Scientist: The target is a DsbA family protein from an unclassified Streptomyces, with this sequence: MSDSSSAAPVVLDVWCDLQCPDCHRALTDVHALRARYGDRIDVRLRHFPLEKNRHAYAAAQAAEEAVAQGSGRPYIEAVLARTADLAGGGEKLLVEVARELDLDAEEFDTALIDGRHMLIVDADQAEGKAIGVTGTPTYVIGGERLDGGKSQEGLRERIEEIADRLLAEQG

The starting nanobody, numbered sequentially along its chain, is: QVQLVESGGGLVQPGRSLRLSCAASGYPVRYLYMAWYRQAPGKQRELVASIASTGKTKYADSVKGRFTISRDNGKNTVYLQMNSLKPEDTAVYYCNVEYRDYWGQGTQVTVSS

Structure prediction before any mutation:
Amino acid sequence: MSDSSSAAPVVLDVWCDLQCPDCHRALTDVHALRARYGDRIDVRLRHFPLEKNRHAYAAAQAAEEAVAQGSGRPYIEAVLARTADLAGGGEKLLVEVARELDLDAEEFDTALIDGRHMLIVDADQAEGKAIGVTGTPTYVIGGERLDGGKSQEGLRERIEEIADRLLAEQG
Amino acid sequence: QVQLVESGGGLVQPGRSLRLSCAASGYPVRYLYMAWYRQAPGKQRELVASIASTGKTKYADSVKGRFTISRDNGKNTVYLQMNSLKPEDTAVYYCNVEYRDYWGQGTQVTVSS
């Protein structure tokens, strides 16, 4: 295949709740996978706010505002590093994180009120439910769903096995 | 959900200009981080330009000073003005919503004498 270098990246969807401490731990594996595969993997955060996590839905909307402002990854990582603070501080924390990252924090206040990002968050959640996501983090790669909510042991190895197979099939 | 339709590609001589359009539907572009990517044969897809909801822009080094990304929120459309085109700009150009899997079909730009 003369165009194997033009092949689409392997997609890894990570279904996350931004109030979930397990999703914070998942960042270690996400960083390692990006380092290993570079542009050959596309690691995507997919929103799956759990009803038990009172501020998760607002956090997903705030993450989308940060994405819209061009700083989605730094914002998401900052929020995930402070899940306990989010549980106690709620939406106030979300705006404060935006300010700490020198984003337009007043626009975050507006975005959390006017619902501009609800459709994107709702679409992710609906898709997650349709494919059987019930907890976070949940990884989807190559059609395989991997549940990371209770144990991360062996999970990155399994993702790498699937990614390597998919990349070999392209070549 | 969000649908993106690119237009404005074509065959042009080196040194000439083209303006690509990305018409969006299903969501206001003013709330999105929009980008143009391109993919030449045998190469990986690369970011060309992006425009944040704030209006802040970024450009690949290879196109700085020659390409301009802009948007018209009233028309729900994002543009890529491509000046001083070079043969190495030949590619399929894609409109994209960053962090989302919303891509257009692509429009071919060929720069050749």
């Amino acid at each position: 295949m003369s165009d194997s270098s033009s092949a689409a990246p392997v997609v890894l969807d990570v279904w996350c709740d931004l109030q979930c401490p397990d999703c914070h731990r998942a960042l270690t594996d996400v960083h390692a996978l990006r380092a290993r595969y570079g542009d050959r993997i596309d690691v995507r955060l997919r929103h799956f706010p759990l009803e038990k996590n009172r501020h998760a839905y607002a956090a997903a909307q705030a993450a989308e505002e940060a994405v819209a402002q061009g700083s989605g990854r730094p914002y998401i990582e900052a929020v995930l590093a402070r899940t306990a603070d989010l549980a106690g501080g709620g939406e106030k924390l979300l705006v404060e994180v935006a300010r700490e990252l020198d984003l337009d924090a007043e626009e975050f206040d507006t975005a959390l009120i006017d619902g501009r990002h609800m459709l994107i968050v709702d679409a992710d959640q609906a898709e997650g439910k349709a494919i059987g996501v019930t907890g976070t983090p949940t990884y989807v790669i190559g059609g395989e769903r991997l549940d990371g909510g209770k144990s991360q042991e062996g999970l990155r190895e399994r993702i790498e096995e699937i990614a390597d197979r998919l990349l070999a099939e392209q070549g | 959900q969000v649908q993106l339709v690119e237009s404005g590609g074509g065959l042009v001589q080196p040194g000439r200009s083209l303006r690509l359009s990305c018409a969006a539907s299903g969501y206001p572009v003013r709330y999105l981080y929009m980008a143009w990517y391109r993919q030449a044969p045998g190469k990986q897809r690369e970011l060309v330009a992006s425009i944040a909801s704030t209006g802040k822009t970024k450009y690949a080094d290879s196109v700085k000073g020659r390409f301009t990304i802009s948007r018209d929120n009233g028309k729900n459309t994002v543009y890529l003005q491509m000046n001083s085109l070079k043969p190495e700009d030949t590619a399929v150009y894609y409109c994209n919503v960053e962090y989302r899997d919303y891509w257009g079909q692509g429009t071919q730009v060929t720069v050749s004498s």

Colleague: Every structure and outcome here is computed from predicted complexes, rather than measured.

Scientist: The first candidate is A52T, in CDR2. The binder's Ala52 rests against the target's Gln69. What does threonine do?

Colleague: Predicted binding is stronger. Thr52 still meets Gln69 and finds no new partner, so its extra bulk may simply fit that surface more closely. This candidate becomes the template.

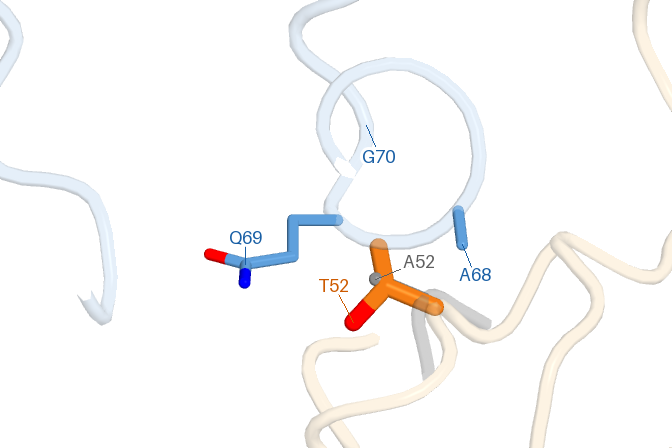
A52T beside the target's Ala68, Gln69 and Gly70, with the old side chain in gray, the new one in orange and target residues in blue. In every panel, a dashed line is a polar contact in that particular model; the text goes by what most predictions agree on, which may be fewer bonds.

Scientist: Next is D101N, in CDR3, where Asp101 lies against the target's Arg44 and forms a salt bridge with it.

Colleague: That change is computed to be favorable. Asn101 gives up the salt bridge and only grazes the target's Asp42. Removing a negative charge near that aspartate may be worth more than the pairing with Arg44. The template now carries both A52T and D101N.

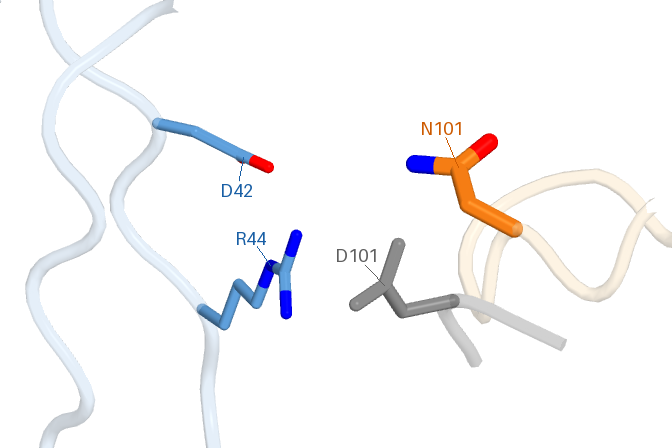
D101N with the target's Asp42 and Arg44.

Scientist: In CDR1, Tyr33 covers the target's Ala68 and Gly70. How does Y33K fare?

Colleague: Predicted affinity is much lower. Lys33 reaches the same residues, and elsewhere the binder's Tyr99 picks up the target's Ile76 while Asn101 meets Arg44. Alanine and glycine offer no charge to pair with, so a flexible, positive chain is probably a poor substitute for a flat ring.

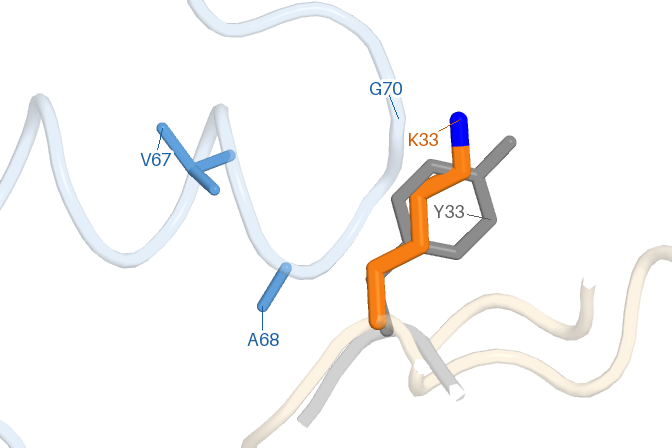
Y33K with the target's Val67, Ala68 and Gly70.

Scientist: What about Y99R? The CDR3 tyrosine leans on the target's Val67.

Colleague: It underperforms badly in silico. The binder can no longer be placed reliably, so there are no new contacts to trust. Plausibly, a positive charge is unwelcome beside the nonpolar Val67, particularly with the target's Arg73 nearby.

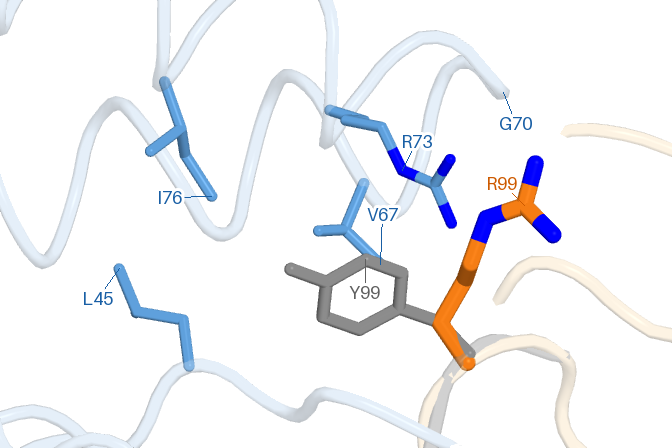
Y99R, laid onto the template's pose, with the target's Leu45, Val67, Gly70, Arg73 and Ile76.

Scientist: Tyr27 in CDR1 hydrogen-bonds to the target's His117 and to the backbone of Arg116, and it also touches Ile120. What happens with Y27H?

Colleague: Predicted binding is about the same. His27 loses the bond to His117 but keeps the one to the Arg116 backbone, along with the Ile120 contact. A smaller ring that can still donate a hydrogen bond seems sufficient. The template retains tyrosine.

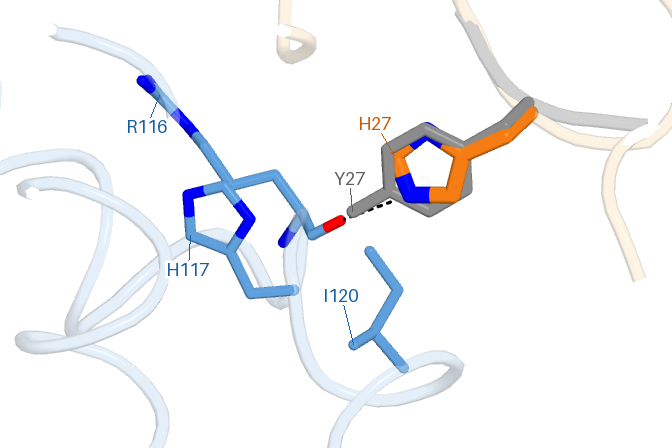
Y27H with the target's Arg116, His117 and Ile120.

Scientist: And Y27F, which takes away just the hydroxyl that makes those hydrogen bonds?

Colleague: That is expected to hurt. Phe27 stays against Ile120 but bonds to neither Arg116 nor His117. Since histidine does without the His117 bond at little apparent cost, the bond to the Arg116 backbone looks like the one that matters.

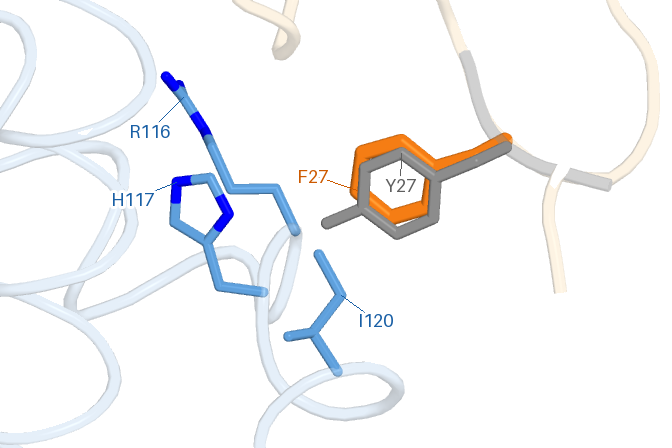
Y27F with the target's Arg116, His117 and Ile120.

Scientist: Arg100 in CDR3 forms salt bridges with the target's Glu64 and Asp124, while sitting close to the like charge of Arg46. How does R100Y compare?

Colleague: Predicted binding is far weaker, and the model settles on no dependable arrangement of the complex. A neutral tyrosine cannot form salt bridges, and losing them probably costs much more than any relief from repulsion by Arg46.

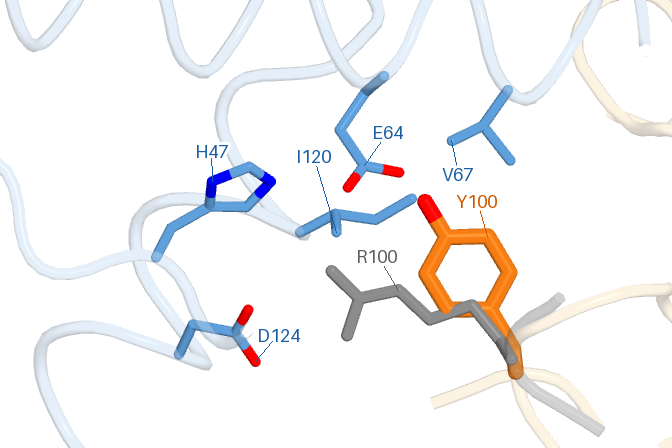
R100Y, laid onto the template's pose, with the target's His47, Glu64, Val67, Ile120 and Asp124.

Scientist: The binder's Leu32, in CDR1, only brushes the target's Ala68. What does L32R give?

Colleague: The change is computed to be unfavorable, even though Arg32 gains a salt bridge with the target's Glu64. The contacts alone don't explain that. Perhaps it competes with the binder's Arg100, which pairs with the same glutamate in the template, or perhaps leucine supports the loop's shape.

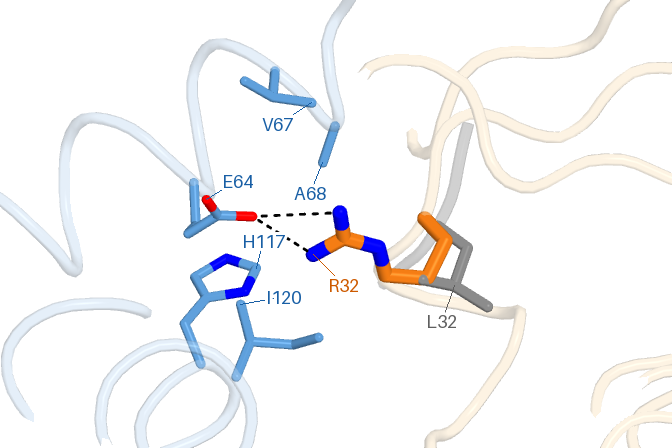
L32R with the target's Glu64, Val67, Ala68, His117 and Ile120.

Scientist: Back at Arg100, the partner of the target's Glu64 and Asp124, R100K keeps the positive charge. What is the prediction?

Colleague: Much lower affinity is predicted, and the binder's placement becomes uncertain, as with tyrosine. Charge alone appears insufficient. Arginine reaches farther and spreads its hydrogen-bond donors over a broad guanidinium group, which likely lets it span both acids in a way lysine's single amine cannot.

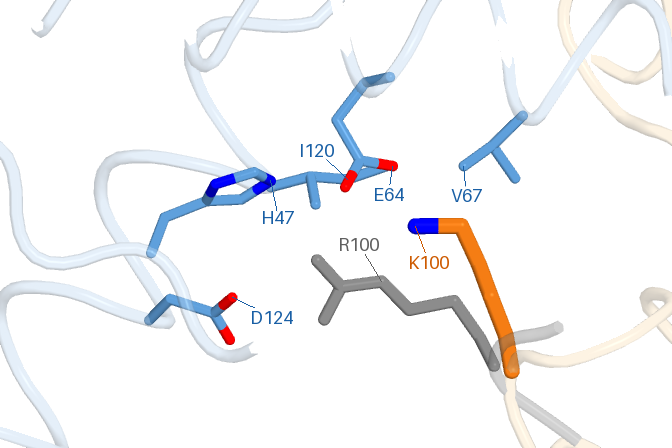
R100K, laid onto the template's pose, with the target's His47, Glu64, Val67, Ile120 and Asp124.

Scientist: Ser53 in CDR2 sits against the target's Ala68 and hydrogen-bonds to its backbone through both its own backbone and its side chain. What about S53T?

Colleague: It underperforms the template by a wide margin in silico. Thr53 keeps all of those interactions, so the contacts leave the loss unexplained. The added methyl might crowd a close fit or strain the loop, but that is a guess.

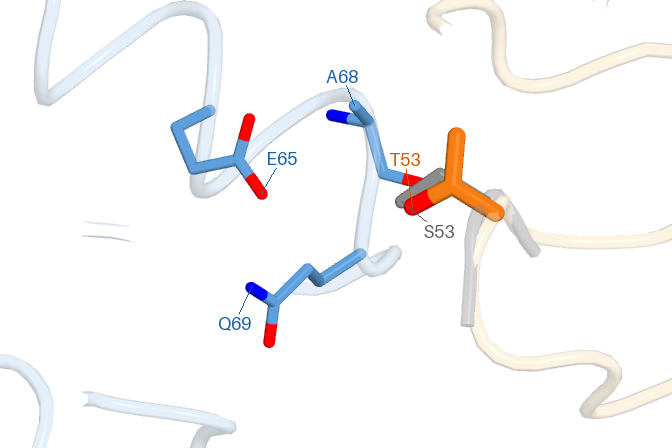
S53T with the target's Glu65, Ala68 and Gln69.

Scientist: Y33R puts arginine in place of the ring over the target's Ala68 and Gly70. How does that turn out?

Colleague: Predicted binding is much weaker. The binder moves on the target, and Arg33 only skims Val67, Ala68 and Gly70. Together with the lysine result, this suggests that a long, positive side chain is poorly suited to this uncharged patch.

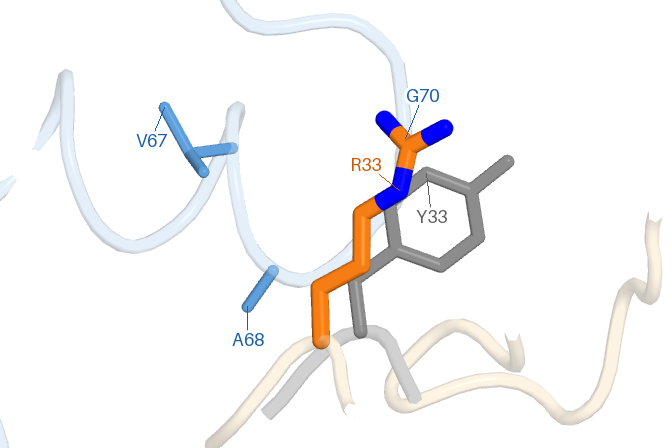
Y33R with the target's Val67, Ala68 and Gly70.

Scientist: Then S53E, replacing the serine that hydrogen-bonds to the target's Ala68?

Colleague: That is expected to hurt a great deal. The binder is repositioned, and although Glu53 keeps the backbone-to-backbone bond and still touches Ala68, the side-chain bond is gone. Its carboxylate also lands near the target's Glu65 and Glu107, so repulsion probably adds to the cost of a larger residue.

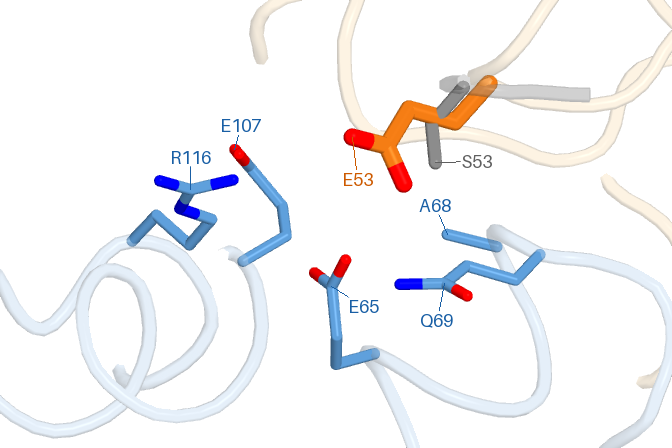
S53E with the target's Glu65, Ala68, Gln69, Glu107 and Arg116.

Scientist: What does Y99D do, with an acid replacing the ring against the target's Val67?

Colleague: Predicted affinity is lower, though the drop is smaller than with arginine. Asp99 still touches Val67, and the binder's Arg100 gains contact with the target's Ile120. A short, charged side chain presumably covers valine poorly, although a negative charge may be easier to accommodate near the target's Arg73.

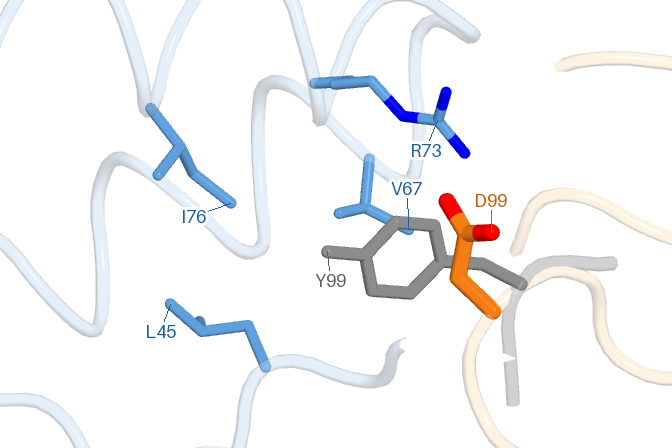
Y99D with the target's Leu45, Val67, Arg73 and Ile76.

Scientist: Next door in CDR3, Glu98 makes only glancing contact with the target's Val67. What comes of E98R?

Colleague: It is computed to be highly unfavorable. Arg98 is just as marginal at the interface, but the binder's Tyr99 loses its hold on Val67. The effect may be indirect, with glutamate helping to shape the loop that presents the tyrosine.

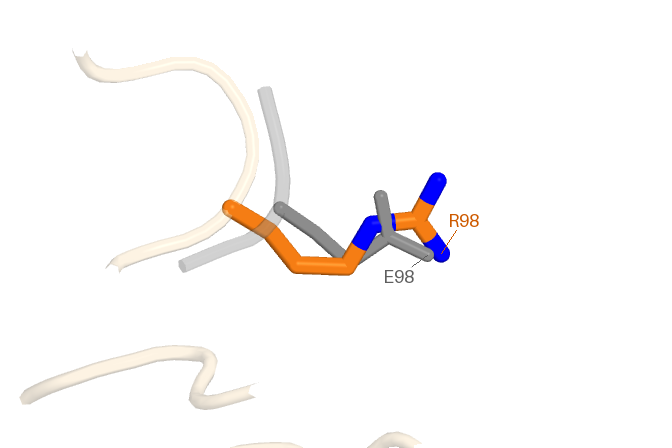
Close-up of E98R, with no target residue near enough to be drawn.

Scientist: S53Y keeps a hydroxyl where serine bonds to the target's Ala68, but mounts it on a ring. How does it do?

Colleague: Binding is predicted to be far weaker, with no trustworthy placement of the binder. Threonine, glutamate and tyrosine differ in chemistry but are all larger than serine, so limited room this close to the target's backbone is the simplest inference.

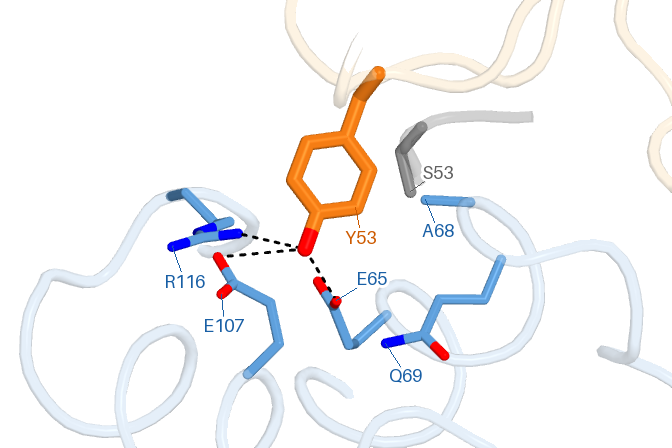
S53Y, with the target's Glu65, Ala68, Gln69, Glu107 and Arg116.

Scientist: And Y33S, a small, neutral residue in place of the tyrosine on the target's Ala68 and Gly70?

Colleague: It underperforms in silico, though less severely than lysine or arginine. Ser33 keeps Ala68 but no longer reaches Gly70, while the binder's framework residue Gln44 picks up the target's Ser6. Losing the ring's coverage seems costly in itself, and adding a long, positive chain seems to cost more.

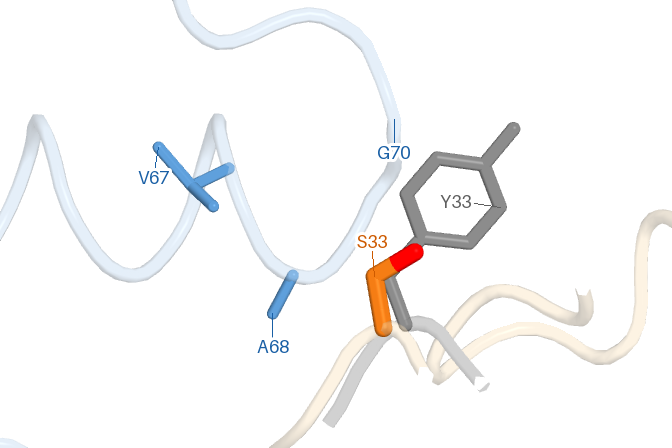
Y33S with the target's Val67, Ala68 and Gly70.

Scientist: E98M makes the glutamate at the edge of the target's Val67 nonpolar. What follows?

Colleague: Predicted affinity falls sharply. The binder sits differently, Met98 hardly reaches Val67, and the binder's Tyr99 again comes away from that valine. Because neutral and positive replacements share this effect, the likely cause is the loss of glutamate and its support for CDR3.

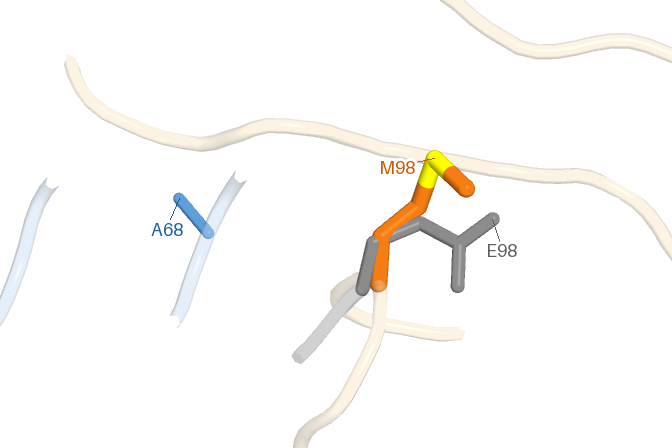
E98M, with the earlier binder laid onto the new pose and the target's Ala68 drawn.

Scientist: How about Y99L, which offers the target's Val67 an aliphatic partner in place of tyrosine?

Colleague: The change is expected to hurt. Leu99 maintains contact with Val67, so a nonpolar side chain is apparently not enough. With arginine and aspartate also falling short, tyrosine's broad ring probably fits this surface best, though its hydroxyl could contribute too.

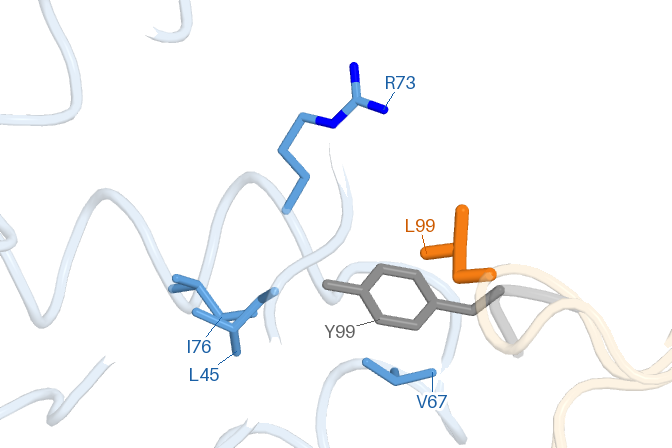
Y99L with the target's Leu45, Val67, Arg73 and Ile76.

Scientist: Which design comes out best overall?

Colleague: The template with A52T and D101N. Its predicted binding is much stronger than the starting nanobody's, and its interface is modelled with confidence. Its sequence is: QVQLVESGGGLVQPGRSLRLSCAASGYPVRYLYMAWYRQAPGKQRELVASITSTGKTKYADSVKGRFTISRDNGKNTVYLQMNSLKPEDTAVYYCNVEYRNYWGQGTQVTVSS

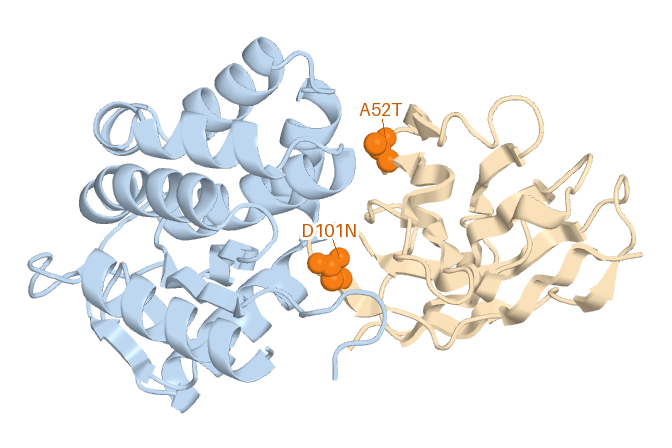
The final complex, with the target in pale blue, the binder in pale orange and the side chains that differ from the start as orange spheres.

Scientist: So what does this target want from a binder?

Colleague: The predictions favor close coverage of the target's stretch from Val67 to Gly70, supported by specific polar contacts. On the binder, that means tyrosine at 99 against Val67, tyrosine at 33 over Ala68 and Gly70, and a small serine at 53 bonding to the Ala68 backbone. Position 100 calls for arginine to span the target's Glu64 and Asp124, and position 27 for a ring that can donate a hydrogen bond to the Arg116 backbone, either tyrosine or histidine. Threonine is preferred to alanine at 52, beside the target's Gln69, and asparagine to aspartate at 101, near its Asp42. The binder's Tyr31 and Thr54 also touch the target, at Arg116 and Gln69 respectively, but no candidate tests them.

The predictions argue against replacing the rings at 33 and 99, especially with positive residues, against enlarging Ser53, and against treating lysine as a stand-in for Arg100. They also favor keeping the binder's Glu98 and Leu32, even though both make little contact, and they give no reason to add a salt bridge for its own sake.